Q: The target is a CopC domain-containing protein: MKKIVTLILLAALPNFALAHSKATETTPADGTTVTIVPAEIGLNFSKDIRLTRIEMAHEEHGAVRLDLGDQARFAQKFKIPLPGNGAGTYVIEWRGLGEDGHAMQGAFTFTVE

The starting minibinder is: PRSLEERLERARRFAARRPGKRALVLLIAMLEYALNPDSFPDEEWVEDLRRLSEEEYEEFLRRPEGYSPEERARVEELKELNREALEARRRRQ

Predicted structure:
Amino acid sequence: MKKIVTLILLAALPNFALAHSKATETTPADGTTVTIVPAEIGLNFSKDIRLTRIEMAHEEHGAVRLDLGDQARFAQKFKIPLPGNGAGTYVIEWRGLGEDGHAMQGAFTFTVE
Amino acid sequence: PRSLEERLERARRFAARRPGKRALVLLIAMLEYALNPDSFPDEEWVEDLRRLSEEEYEEFLRRPEGYSPEERARVEELKELNREALEARRRRQ
């Protein structure tokens, strides 16, 4: 019976892979260029998560914490108001928890021209 | 008698089968931090986690009806495990 060794290896690897689970979709889509500063950004996840923090950095400006409002509950879809200041590159960083309490985080970027 | 790490893993499996139980999730995350501080690599993570876990536990106390008796017992167990883990960390420092 050699299944025990294989199971141990798989258990270790999936835990790290779950930490890299990411938004399935974002609006704007990651790495894209748009022509109008969006009024809000969107995050769509494959499973329910609890967002705990989301930040925006625009060009050379420092990161600004975005207001989650009443979206601080488990959900798959989040729409977050964006206090945009014009053209340029935006970096969005988010943090959250899975339903089993694992920490999750990710980022996406878009450019407004 | 199970180790704190084994009890954390059991709590994760329990919570995974019961979606949306916010106090369970936040107290599990706090216990993970207590056992593996590097899982939360900066003070902003920790401050957010601590604040949210307190908020969710207080909300659980105010409105427990969203939790079954088994779930309520598990929330209280996790609260105690967190206290134990913090005490163990203090003794090592």

All structures and outcomes here are computed predictions, with nothing measured in a lab.

Would G20K+I28K+D42Q+W45Q in the binder count as affinity-maturing?

A: No, it severely erodes predicted affinity. Originally, the binder's loop residue D42 forms a salt bridge with target R95, while W45 in helix 3 lies against target R95 and A103 and hydrogen-bonds to Q105. Binder G20 and I28 only graze the target. The variant cannot be placed reliably, perhaps because it gives up both the acid and the ring.

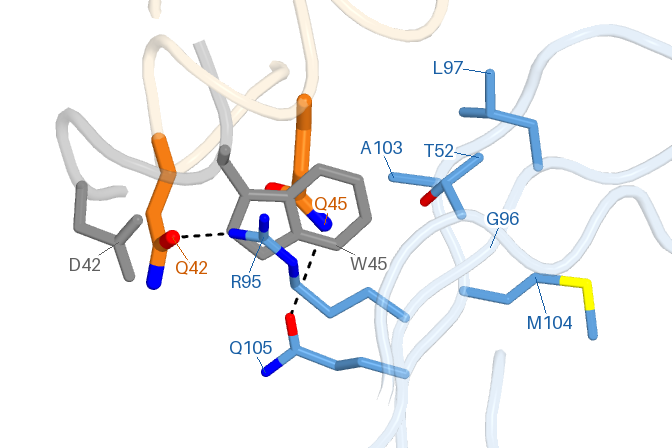
W45Q and D42Q near target R95, A103 and Q105, with old side chains gray, new ones orange and target residues blue. Only one of the repeated predictions is pictured each time, with dashes for its possible hydrogen bonds; a bond that most other predictions lack is treated as absent in the text.

Q: Is R22M deleterious to binding?

A: No, it is predicted to be advantageous, and this variant becomes the running best. In helix 2, R22 touches target F74 but brings its positive charge close to target R50. Methionine rests against both, probably keeping the packing while removing the repulsion. Elsewhere, binder W45 gains contacts with target T52 and R53, and binder I28 with target G101, while binder V25 and E56 lose target E99 and R50, respectively.

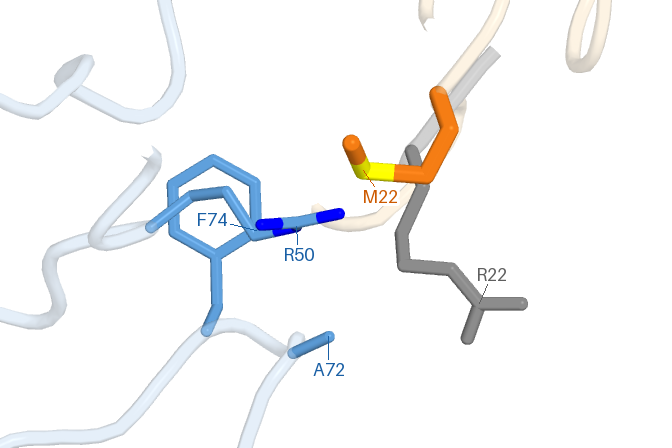
R22M beside target R50 and F74.

Q: With M22 carried forward, is the effect of V25E+L26F+E32I+D48Q on affinity positive, negative or null?

A: Strongly negative in the prediction, with no dependable binding pose. In the running best, V25 and L26 of helix 2 cover the target's F74/L97 patch, and D48 of helix 3 pairs with target R53 and R65. Putting a charge on the hydrophobic patch and removing one from beside the arginines could both hurt.

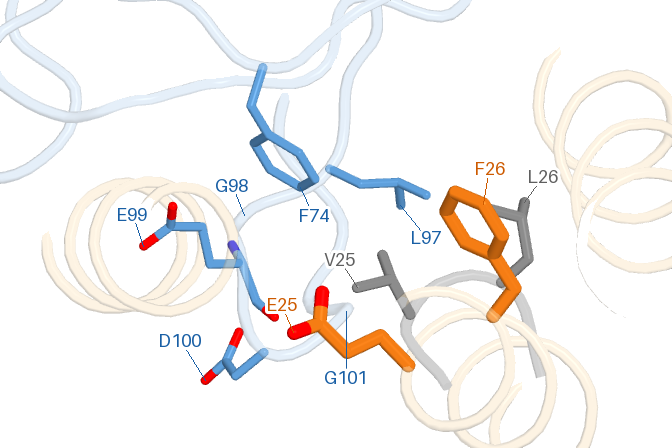
V25E and L26F overlaid on the earlier pose, near target F74 and L97.

Q: Does R12S+D42S+D48P+L49F improve complementarity at the interface?

A: No, modelled binding worsens greatly. R12 in helix 1 normally hydrogen-bonds to the backbone of target D100, and binder L49 sits against target T52 and L97. The variant's placement is uncertain, but serine probably lacks arginine's reach, and the acids that paired with the target's arginines from positions 42 and 48 are gone.

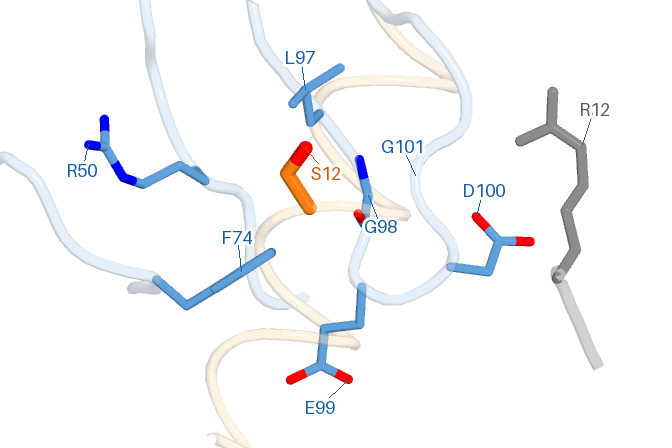
R12S overlaid on the earlier pose, with target E99, D100 and G101.

Q: Is binding lower or higher after A23P+L31F+W45H+R51E?

A: Much lower, as predicted, and no clear complex emerges. R51E might relieve repulsion from target R65, but histidine offers less surface than W45 to target R53, R95 and A103. Binder A23 and L31 have no stable target contacts, though proline could distort helix 2. These effects cannot be separated.

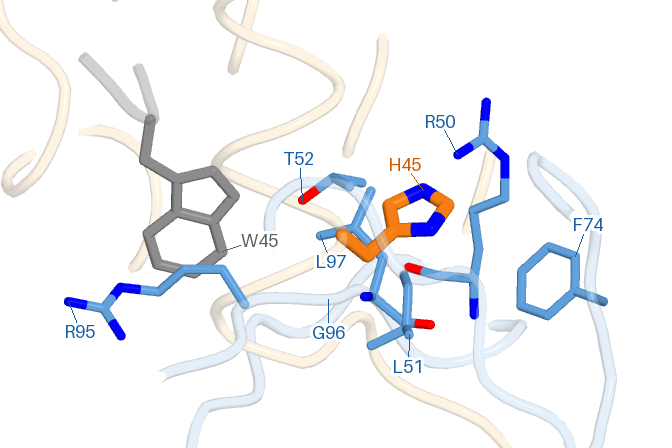
W45H overlaid on the earlier pose, with target T52, R95 and L97.

Q: Is the interaction likely to be reinforced by W45L?

A: No, it is predicted to be badly undermined. Tryptophan hydrogen-bonds to target T52 and spreads across R53, R95 and A103. Leucine alone is enough to leave the binder without a convincing pose, suggesting that this site needs more than a medium-sized hydrophobic group.

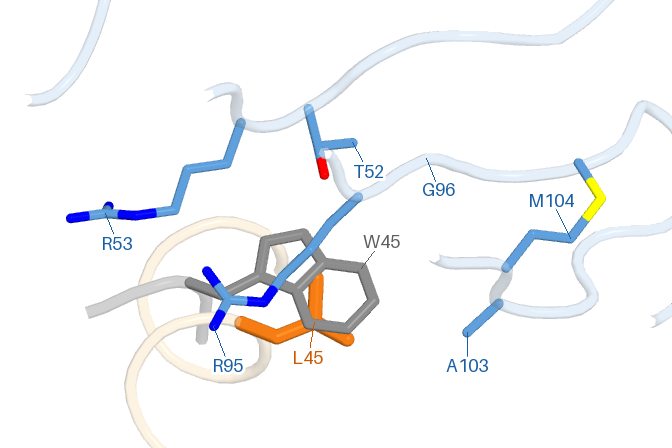
W45L among target T52, R53, R95 and A103.

Q: Would A15E+L26A+E44L+D48R mature affinity?

A: No, computed affinity erodes sharply, and the docking becomes unreliable. Binder E44 and D48 both form salt bridges with target R53, so removing these acids and adding arginine plausibly turns attraction into repulsion. L26A also trims a side chain that touches target L97, and A15E adds an acid near target E99 and D100.

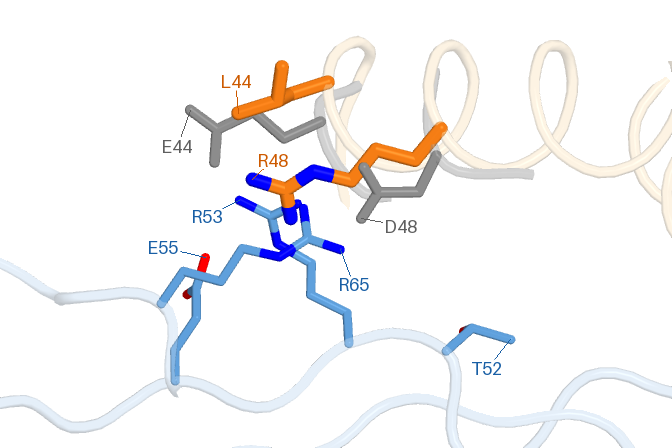
D48R and E44L overlaid on the earlier pose, near target R53, E55 and R65.

Q: Is R10E+A16E+L24I+W45F deleterious?

A: Yes, it is predicted to be deleterious. Binder F45 keeps target R95 and A103 and reaches L97, but loses R53 and the hydrogen bond to T52. In helix 2, V25 and I28 let go of target L97 and G101. Binder E16 meets the similarly charged target D100, while positions 10 and 24 make no lasting contact.

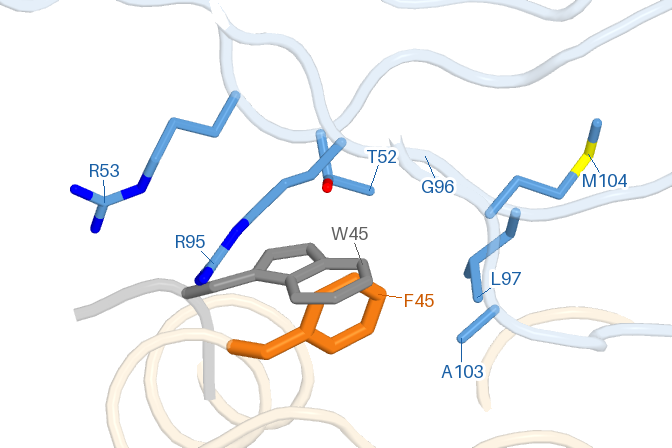
W45F with target T52, R95, L97 and A103.

Q: Is the effect of A15L+I28F+F40H+L49Y positive, negative or null?

A: Negative by a wide predicted margin. In the running best, I28 meets target G101, loop residue F40 meets target A103, and L49 meets target T52 and L97. Bulkier side chains may crowd these spots, and histidine is more polar than phenylalanine, but there is no trustworthy pose to confirm either explanation.

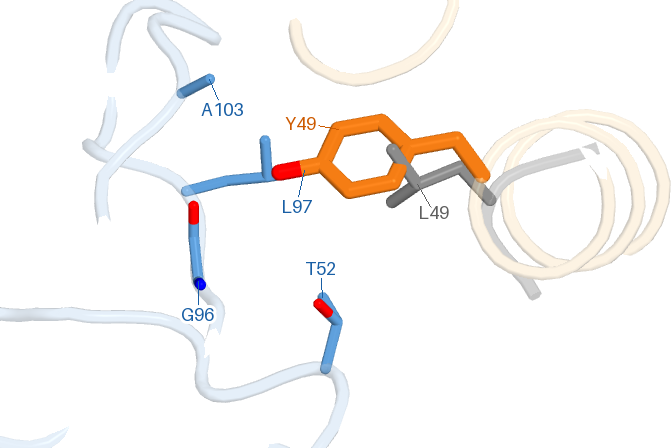
L49Y overlaid on the earlier pose, near target T52 and L97.

Q: Does R18N+L26Y+W45L+L52D improve the fit to the target?

A: No, predicted binding is far worse. Binder Y26 still touches target L97, and position 18 stays out of steady contact. However, L45 keeps only target R95 among tryptophan's partners. Target T52 also loses binder L49 and is merely brushed by D52, where leucine had nestled against it. Helix 3 seems to lose much of its grip.

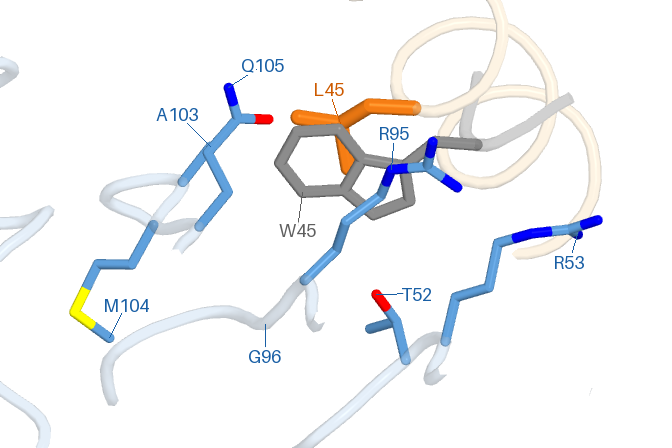
W45L with target T52, R95 and A103.

Q: Is binding lower or higher after P41S?

A: Neither; it is predicted to be essentially the same, so the running best still carries only R22M. This loop proline hardly reaches target Q105, whereas serine hydrogen-bonds to both R95 and Q105. Binder W45 also trades packing against target R53 for Q105. The new bonds may do little more than replace bonds to water.

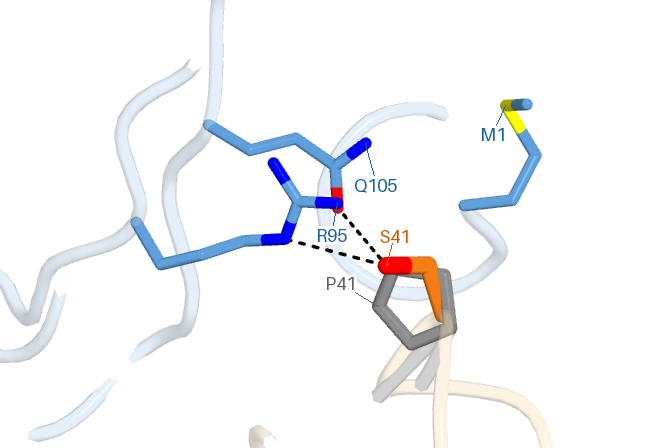
P41S beside target R95 and Q105.

Q: Is R12Y+I28Q+D48Y+L49N likely to reinforce the interaction?

A: No, it is expected to undermine it severely, with no settled pose. The mutations remove the arginine that grips target D100 and H102 and the acid that pairs with target R53 and R65. They also put polar amides where hydrophobic side chains met target G101 and L97. Any of these could contribute.

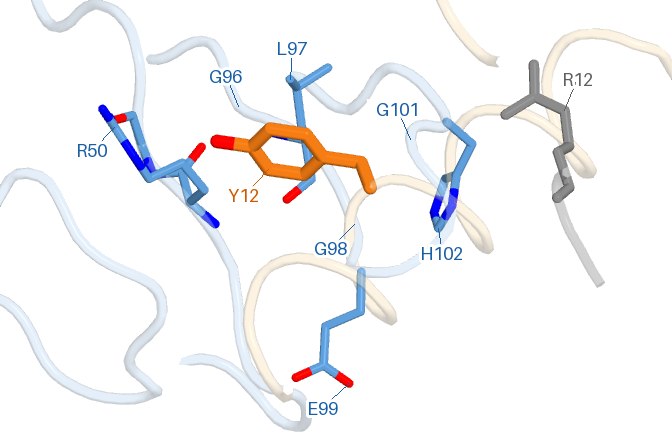
R12Y overlaid on the earlier pose, with target E99, G101 and H102.

Q: Would W45F by itself be affinity-maturing?

A: No, it erodes predicted affinity heavily. Phenylalanine again contacts target R95, L97 and A103 while losing R53, and it has no ring NH to offer target T52. Binder V25, I28 and L49 also lose contacts, although A29 gains target G101. The earlier variant containing W45F suffers less, a difference the contacts do not clearly explain.

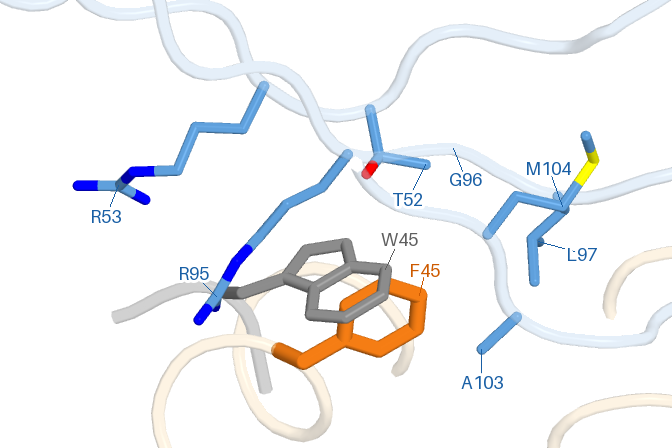
W45F among target T52, R53, R95 and L97.

Q: Is V25Y deleterious to binding?

A: Yes, highly so in the prediction. Valine fits against target F74 and L97, and with tyrosine no credible binding arrangement appears. The likely reason is that this part of helix 2 lies too close to the target to accommodate a large ring.

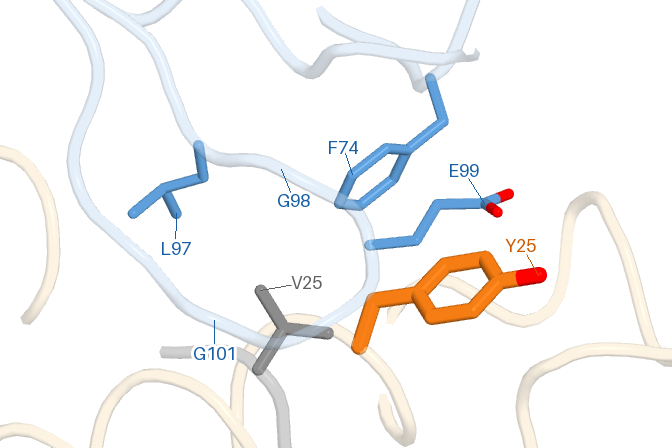
V25Y beside target F74 and L97.

Q: Is the effect of M22S+F40Y+L49Y+R51Y positive, negative or null?

A: The computed effect is very negative, and the binder's position is unresolved. Serine probably cannot span target R50 and F74 as methionine does, and tyrosines may fit poorly where binder F40 and L49 meet target A103 and L97. Any benefit from removing the positive charge near target R65 is hidden.

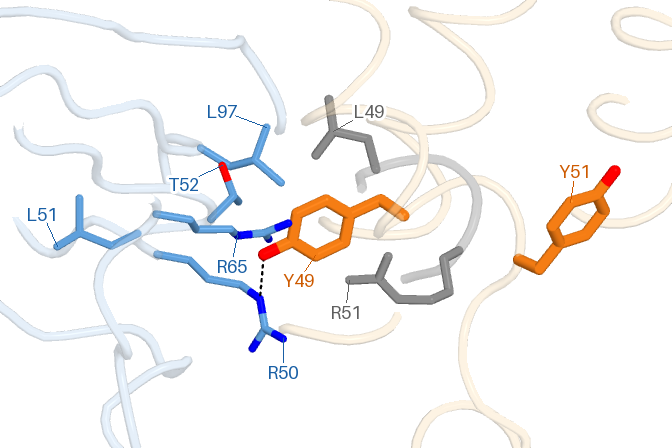
L49Y and R51Y with target T52, R65 and L97.

Q: Does E44W improve complementarity?

A: No, modelled binding worsens markedly. Glutamate forms a salt bridge with target R53, despite lying near target E55, whereas tryptophan finds no stable partner. Binder W45 also loses target T52 and R53, and binder L49 loses T52, suggesting a disturbance along helix 3. A restored bridge from binder E56 to target R50 does not compensate.

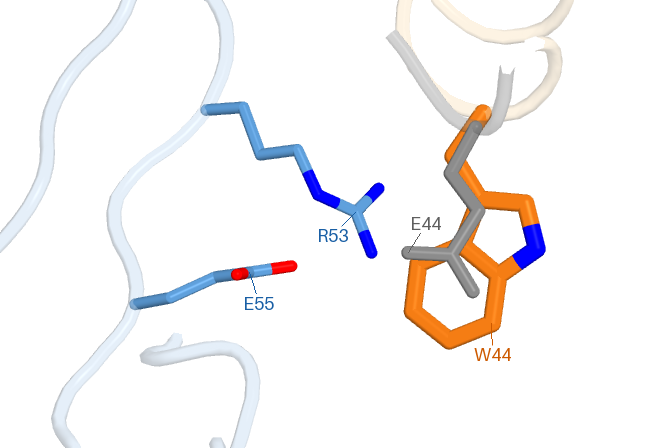
E44W near target R53 and E55.

Q: Is binding lower or higher after D48P?

A: Predicted binding is far lower, with no well-defined complex. Proline cannot replace aspartate's salt bridges to target R53 and R65, and it lacks the backbone NH that supports a helix. Lost charge, a distorted helix 3, or both may be responsible.

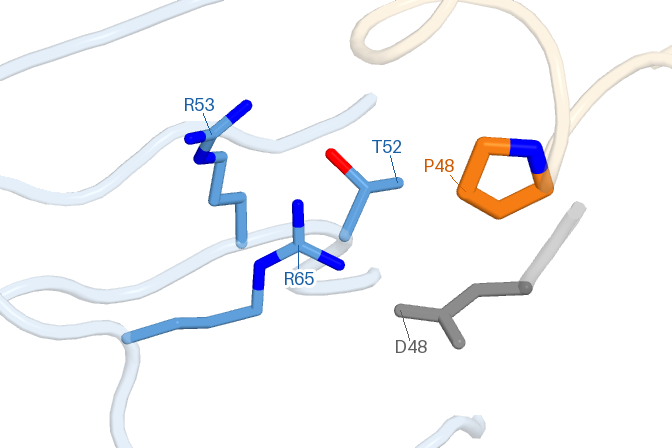
D48P near target R53 and R65.

Q: Is the interaction likely to be reinforced by R7E+A16R+P41S+W45F?

A: Yes, it is predicted to be reinforced, and this becomes the running best. In helix 1, A16 scarcely reaches target D100, but arginine lies against it and forms a salt bridge, while position 7 has no steady contact. Binder S41 hydrogen-bonds to target Q105, and F45 rests on target R95, G96 and A103. Binder E44 switches its salt bridge from target R53 to R95, and binder L49 loses target T52.

Alone, W45F is very harmful and P41S neutral, so A16R is a plausible source of the gain, though no variant isolates it. Binder V25 and I28 also keep the contacts they lose in the other F45 variants.

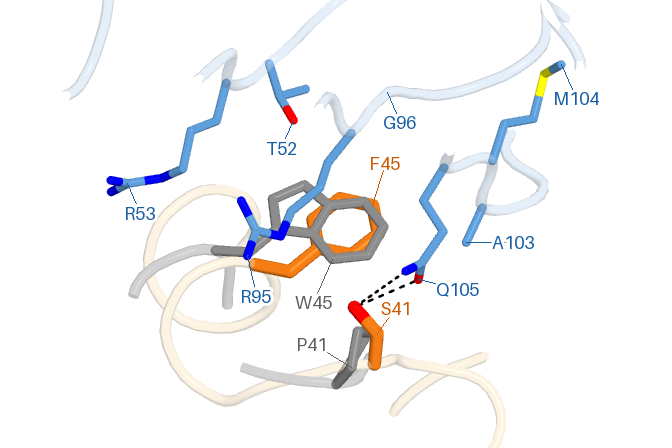
W45F and P41S with target R95, G96, A103 and Q105.

Q: Which design is best overall?

A: The one carrying R7E+A16R+R22M+P41S+W45F, which has a confidently modelled interface and is predicted to bind far better than the start: PRSLEEELERARRFARRRPGKMALVLLIAMLEYALNPDSFSDEEFVEDLRRLSEEEYEEFLRRPEGYSPEERARVEELKELNREALEARRRRQ

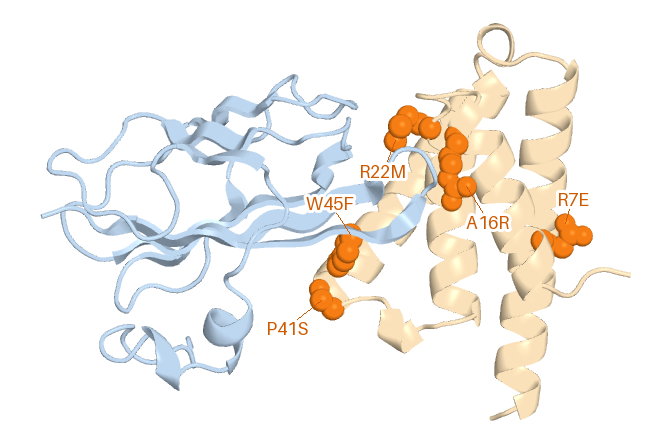
The whole final complex, with the target pale blue, the binder pale orange and side chains that differ from the start as orange spheres.

Q: What does this target want from a binder?

A: The predictions favor hydrophobic cover for target F74, L97, T52, G101 and A103, supplied by binder M22, V25, L26, I28, A29, F40, L49 and L52. Position 25 appears to need a compact side chain, and 22 does better with methionine than with a positive charge beside target R50. Position 45 favors a large aromatic ring against target R95 and A103: tryptophan, or phenylalanine when accompanied by the other mutations of the best design.

Around that core, the predictions favor complementary charges: acids at binder 42, 44 and 48 facing target R95, R53 and R65, and arginines at 12 and 16 facing target D100. The evidence for 12, 16 and 42 comes only from combined mutations. They disfavor leucine at 45, phenylalanine there as a lone change, bulky rings at 25 or 44, and proline in place of the acid at 48.